Reading mutations in a minibinder against a flagellar hook capping protein

The binder covers a mostly helical surface of the flagellar hook capping protein from Thermoanaerobacteraceae, a mix of nonpolar, polar and charged side chains that also takes in a loop. The binder itself is a 93-residue minibinder with three helices. All structures and binding effects here are model predictions, not experimental results.

The target, possibly one domain of the protein, is: MNVNTNYSVLPPSNQNKVTTKSKLGKDDFLMLLVTQLKNQDPLNPVDDKEFLAQLAQFSALEQMQNLNESFNSVKAIALIGKNVYATINDGNGNYKEVFGKVDAVYRENGQYFLKVKGLDIPLDAVRAVTE

The starting binder is: SDIGEAALEFLREQLVQLKALVKEMRDFVEETGNEAAKRKYEKGLREIDLLKQLIDALGEYIAQIGPAKRNPRKYKEAANRLIDVLLEIIRNS

Structure prediction before any mutation:
Amino acid sequence: MNVNTNYSVLPPSNQNKVTTKSKLGKDDFLMLLVTQLKNQDPLNPVDDKEFLAQLAQFSALEQMQNLNESFNSVKAIALIGKNVYATINDGNGNYKEVFGKVDAVYRENGQYFLKVKGLDIPLDAVRAVTE
Amino acid sequence: SDIGEAALEFLREQLVQLKALVKEMRDFVEETGNEAAKRKYEKGLREIDLLKQLIDALGEYIAQIGPAKRNPRKYKEAANRLIDVLLEIIRNS
Repeated sequence: MNVNTNYSVLPPSNQNKVTTKSKLGKDDFLMLLVTQLKNQDPLNPVDDKEFLAQLAQFSALEQMQNLNESFNSVKAIALIGKNVYATINDGNGNYKEVFGKVDAVYRENGQYFLKVKGLDIPLDAVRAVTE
Repeated sequence: SDIGEAALEFLREQLVQLKALVKEMRDFVEETGNEAAKRKYEKGLREIDLLKQLIDALGEYIAQIGPAKRNPRKYKEAANRLIDVLLEIIRNS
């Protein structure tokens, strides 16, 4: 018996599901919570504290991450052409001080980097900015 | 319950971190005058306000579903306030 339509048993791509779920999932979970709150019997409420706590925690965490990412983008772009002072780890547990003009900005693995004097400087290593 | 209190504690910790991020935004705007950064700072201020409201509304709601919670009017008021805050968070996202 070879009833083998792989569409019905294969899950969606994990990468696609995570991306779609994280953006749409928060608002969908919050609306589910709103619907549950509207429909509960005030005399006999179901104990949904765990569900409420979980949704609130996901909402706050995602909101913070989104704000932080958008600020890092604005911050990195605003530094192009500026002089920055930064302290970076040289990979051996030692620190180097770098001062120079930001020639370029790029993003890698969710982090922003500045190109300064040929070095790749993480955005969060910047300590000061001058014109 | 313990789960409800843990959630409130987590949100309070997030509020501290959000305030620190927004302070960093303010300092950057003051140093640079960057208008895009200013808009992010203003959005961050609104998010601080909404998170404060969520913490308060969730705390009041959790108090109304505990063992001493046999007042349907207070439950309904707390639930409605929590609904209003959640809807505002959705609108602001």

Each variant is built on, and compared with, the best design so far, which I call the parent sequence. Mutations always refer to the binder.

F10S, in helix 1, scores above the parent sequence and is carried forward. The phenylalanine only grazes target Gln57, and the serine makes no consistent contact, while binder Ile83 loses its hold on target Val34. The contacts don't explain the gain, though removing a large hydrophobic ring with little to cover may help.

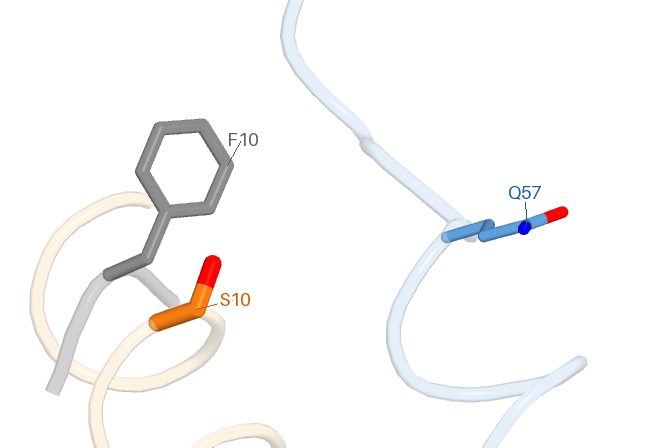
F10S near target Gln57, with the old side chain in gray, the new one in orange and target residues in blue. The close-ups each come from a single predicted structure, whose polar contacts are dashed; the description keeps to bonds found in a majority of the models.

L58V, in helix 2, scores level with the parent sequence and is not kept. Leucine and valine both rest against target Leu55, so the shorter side chain seems sufficient. Elsewhere, binder Ala7 reaches target Leu55 and binder Glu24 leaves target Phe71.

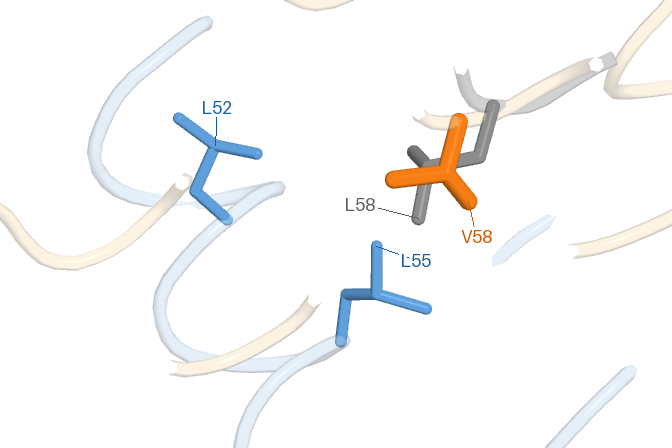
L58V with target Leu52 and Leu55.

K40L+E47G+R70K makes no real difference, and the parent sequence stays. In helix 2, binder Lys40 hydrogen-bonds to target Ser70 and leans on Ser70 and Val74. Leucine gives up the bond and instead meets target Met1, Leu67, Ser70 and Phe71. Gly47 loses the glutamate's contact with target Gln63, and Lys70, in a binder loop, just brushes target Pro45. Gains and losses may be cancelling.

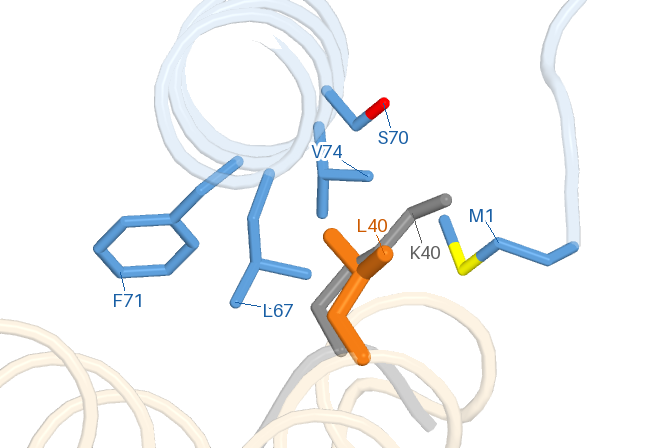
K40L with target Met1, Leu67, Ser70, Phe71 and Val74.

F28Q+E47Y+L54F scores far below the parent sequence and is dropped. Binder Phe28, in helix 1, spans target Phe71, Lys75 and Ala78, whereas glutamine keeps only Phe71. Binder Tyr47 merely skims target Gln63 and Leu67, while Phe54 adds target Leu55 to the leucine's contact with target Phe58. Replacing a broad ring with a polar amide at 28 is a plausible cause, but the three mutations can't be separated.

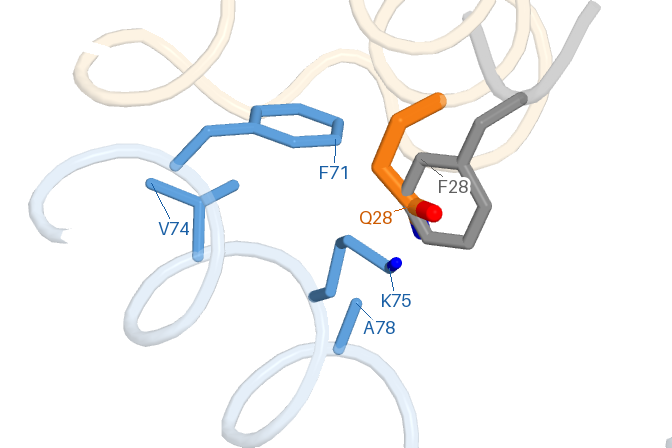
F28Q with target Phe71, Val74, Lys75 and Ala78.

With E47R+I89V+I90L, the design scores below the parent sequence, which is retained. Binder Arg47 keeps the contact with target Gln63 and adds a hydrogen bond to its backbone. In helix 3, shortening Ile89 to valine loosens the contact with target Leu30, while Leu90 covers target Asp27, Leu30 and Met31 as isoleucine does. A poorer fit around Leu30 might outweigh the new bond, though no mutation is tested alone.

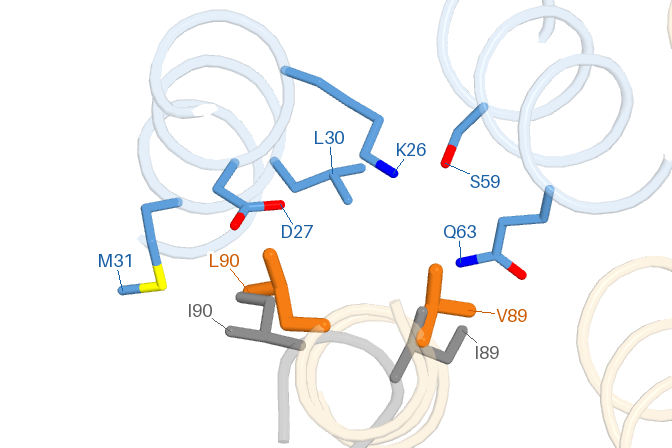
I90L and I89V with target Lys26, Asp27, Leu30, Met31, Ser59 and Gln63.

R70K+Y75G+I89M comes out about even and is set aside. Neither arginine nor lysine at binder position 70 holds the target. Glycine at 75, in helix 3, gives up the tyrosine's contact with target Pro42, and Met89 lies against target Phe58 where isoleucine meets Leu30. Losing a whole ring is tolerated here, so either it contributes little or another mutation compensates.

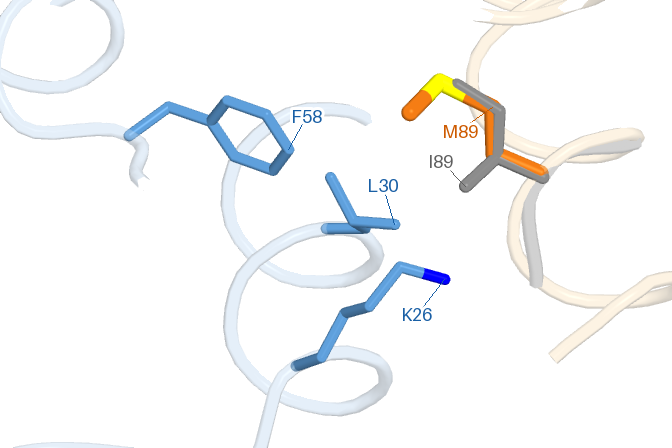
I89M with target Lys26, Leu30 and Phe58.

I3K scores much like the parent sequence and is not adopted. Isoleucine, at the start of helix 1, sits against target Leu52, and lysine makes only glancing contact. That hydrophobic pairing appears to count for little.

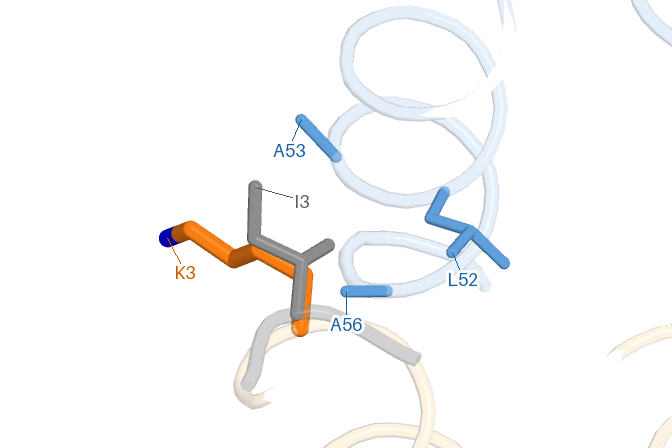
I3K with target Leu52, Ala53 and Ala56.

G4A, one residue along, scores on a par with the parent sequence, so glycine stays. Both residues only graze target Leu52. Alanine generally suits a helix better than glycine, but its methyl finds no new partner in this pose.

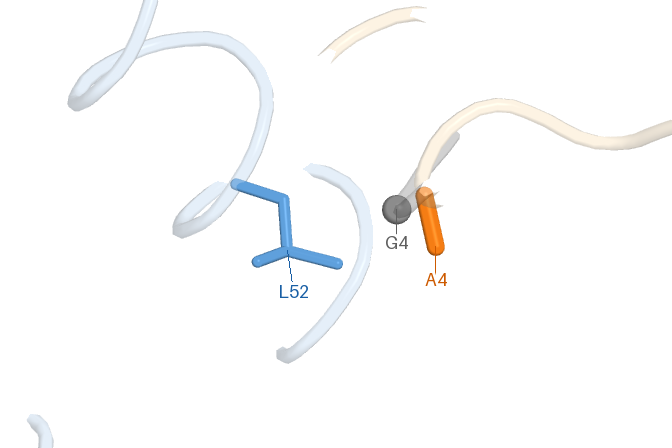
G4A beside target Leu52.

G44A, in helix 2, also leaves the outcome essentially unchanged and is not kept. Glycine and alanine each brush target Leu67. Further away, binder Ile3 picks up target Ala53, while binder Glu24 loses target Phe71 and its salt bridge to target Lys75, which suggests that bridge is not decisive.

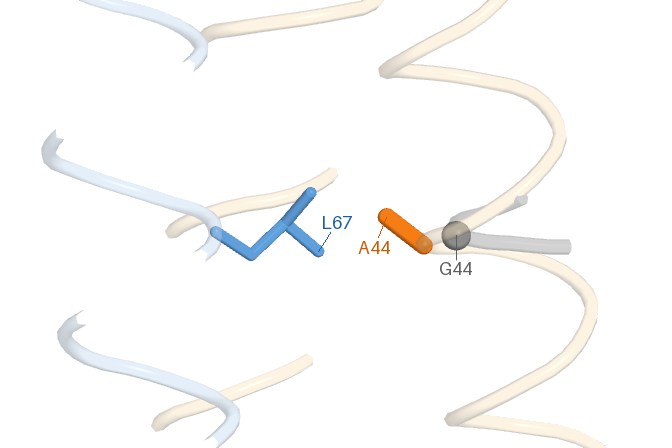
G44A beside target Leu67.

For A37S the result is a near tie, and the parent sequence stands. Both side chains sit in helix 2 at the fringe of target Phe71 and Val74, presumably too loosely for an added hydroxyl to matter.

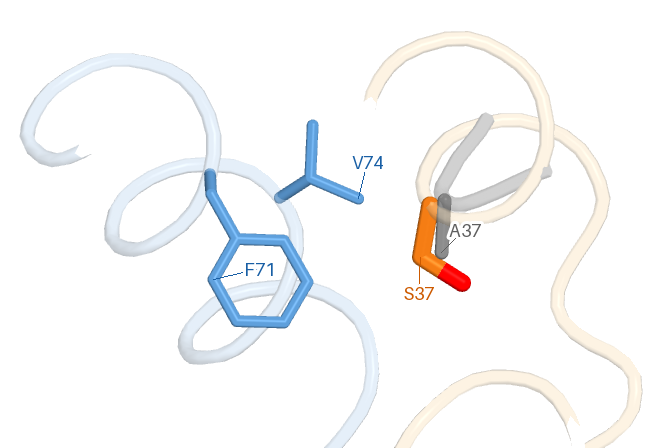
A37S with target Phe71 and Val74.

F28Y+K40V+L82V scores above the parent sequence and replaces it. Binder Tyr28 keeps a ring against target Phe71 and Lys75 but loses Ala78. Val40 trades the lysine's hydrogen bond to target Ser70 and its contact with Val74 for a seat against Ser70 and Phe71. In helix 3, Val82 keeps target Leu37 and lets go of Phe51. A compact nonpolar residue beside target Phe71 may suit this patch, but the earlier leucine at 40 reaches Phe71 too, in a variant that gains nothing. The credit belongs to the three together.

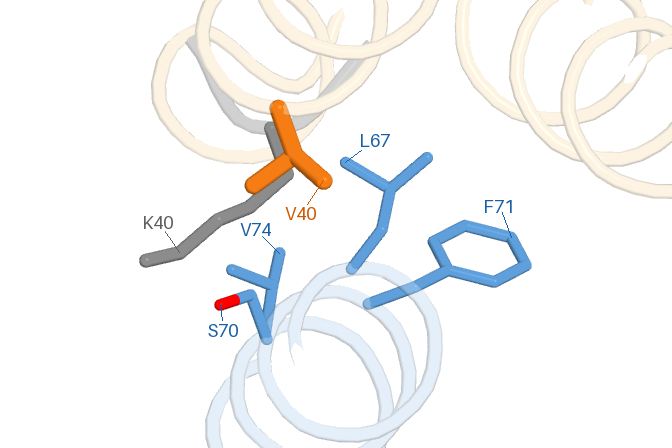
K40V with target Leu67, Ser70, Phe71 and Val74.

Y61L, in helix 2, scores about the same as this new parent sequence and is not carried forward. The tyrosine lies against target Leu37 and Leu52 and hydrogen-bonds to target Asp48, and leucine maintains none of this. The contacts don't explain why the loss costs so little.

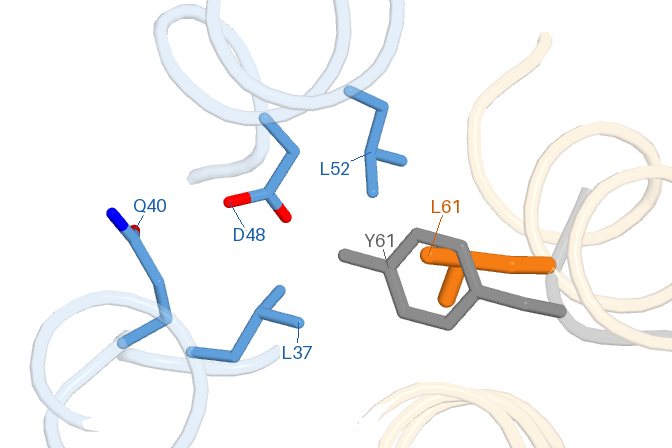
Y61L with target Leu37, Gln40, Asp48 and Leu52.

L58G lands level as well, leaving the parent sequence in place. Glycine removes the contact with target Leu55. Binder Leu86 gains target Leu33, while binder Ala79 loses target Leu37 and binder Ser93 loses a hydrogen bond to target Lys26. With both valine and glycine tolerated, the side chain at 58 seems dispensable for predicted binding.

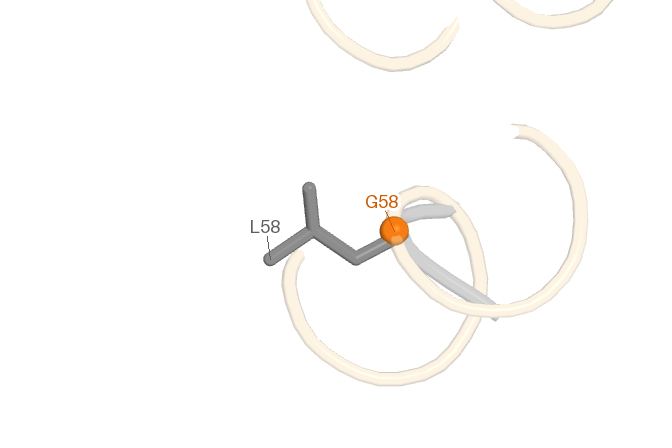
L58G, with the old binder overlaid on the new pose and no target residue near enough to draw.

G4A, tried on the current parent sequence, scores above it and is kept. Where glycine grazes target Leu52, alanine now nestles against target Lys49 and Glu50. Its neighbors shift too: binder Ser1 hydrogen-bonds to target Glu50, Ile3 meets the same glutamate, and Ala7 meets target Ala53. Binder Leu21, Leu58 and Ile62 lose target Leu67, Leu55 and Leu52, respectively. Since the same mutation is neutral earlier, the benefit probably depends on this resettled pose and the three intervening mutations.

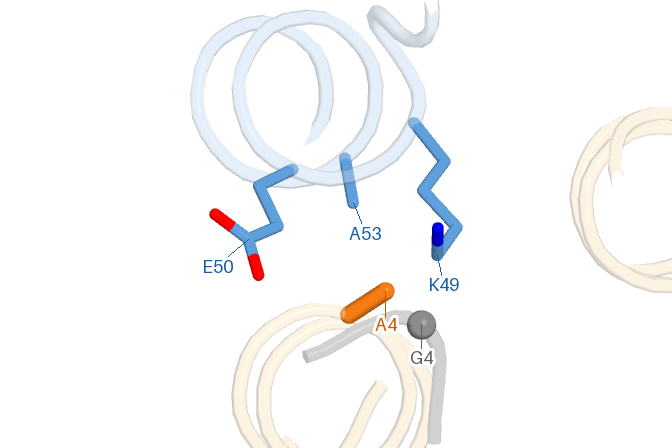
G4A with target Lys49, Glu50 and Ala53, the old binder overlaid on the new pose.

A4I scores below the parent sequence, so alanine remains. Isoleucine meets target Leu52 instead of Lys49 and Glu50. The hydrogen bond from binder Ser1 to target Glu50 disappears, as do the contacts of binder Ser10 with target Gln57 and binder Tyr61 with target Asp48. The branched side chain is likely too bulky for the close approach that alanine allows.

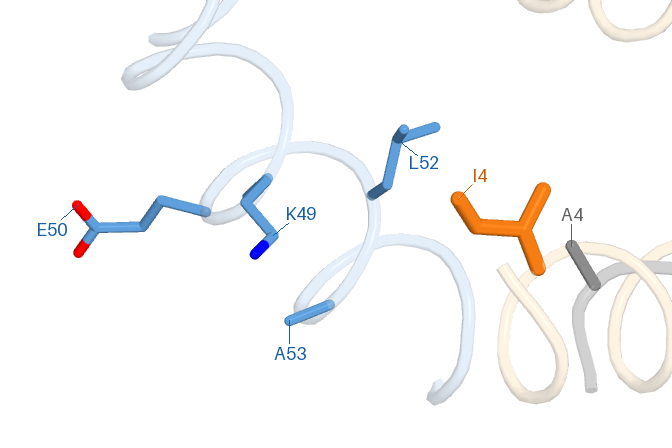
A4I with target Lys49, Glu50, Leu52 and Ala53.

K69F scores neither clearly above nor below the parent sequence and is left out. This binder loop position has no lasting contact with the target as lysine or phenylalanine, so the ring has no evident job.

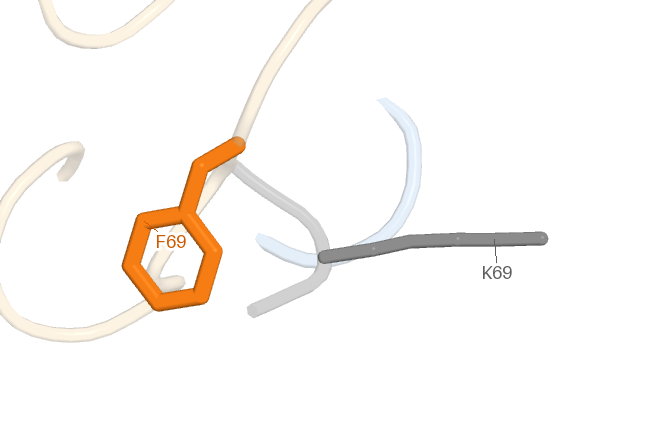
K69F, with the old binder overlaid on the new pose and no target residue within drawing range.

A7I+L54F+Y75F roughly matches the parent sequence and is not taken up. Binder Ile7 adds target Gln54 to the alanine's contacts with Ala53 and Gln57. Phe54 settles onto target Ala56, which leucine only brushes, and Phe75 adds target Gln40 to Pro42 and Pro45. However, binder Ser1 and Gln14 lose their hydrogen bonds to target Glu50 and the target Leu61 backbone, and binder Ser10 leaves target Gln57. The extra packing may simply offset those losses.

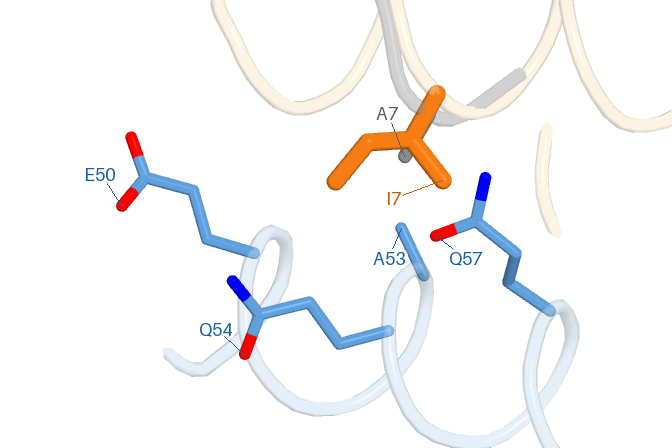
A7I with target Glu50, Ala53, Gln54 and Gln57.

The best design overall carries G4A+F10S+F28Y+K40V+L82V. It scores far above the starting binder, and its interface is predicted with confidence.

Its sequence is: SDIAEAALESLREQLVQLKALVKEMRDYVEETGNEAAKRVYEKGLREIDLLKQLIDALGEYIAQIGPAKRNPRKYKEAANRVIDVLLEIIRNS

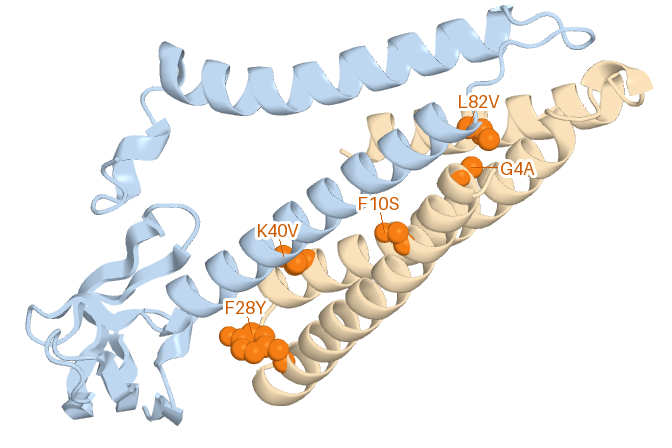
The whole final complex, with the target in pale blue, the binder in pale orange and side chains that differ from the start as orange spheres.

So what does this target want? The predictions favor nonpolar cover over two helical patches. Around target Leu67, Phe71 and Val74, binder Met25, Tyr28, Ala36 and Val40 provide it, with a ring at 28 and a compact side chain at 40 the best-supported choices, although both are tested only in combination. Along target Leu30, Met31, Leu33, Val34 and Leu37, the binder uses aliphatic Val82, Ile83, Leu86, Leu87 and Ile90, of which 83, 86 and 87 are never mutated.

Between those patches, the predictions favor small residues on helix 1: alanine at 4 against target Lys49 and Glu50, given the right background, and serine at 10, which in the final model hydrogen-bonds to target Gln57. Binder positions 3, 58, 61 and 75 touch the target but tolerate losing contact, and the loop mutations at 69 and 70 bring no evident benefit.

The predictions argue against bulk at 4, phenylalanine at 10 and, less certainly, glutamine at 28 or valine at 89 paired with leucine at 90. Extra contacts alone do not reliably improve predicted binding, and a mutation that is neutral on one parent sequence can be worth retrying on another.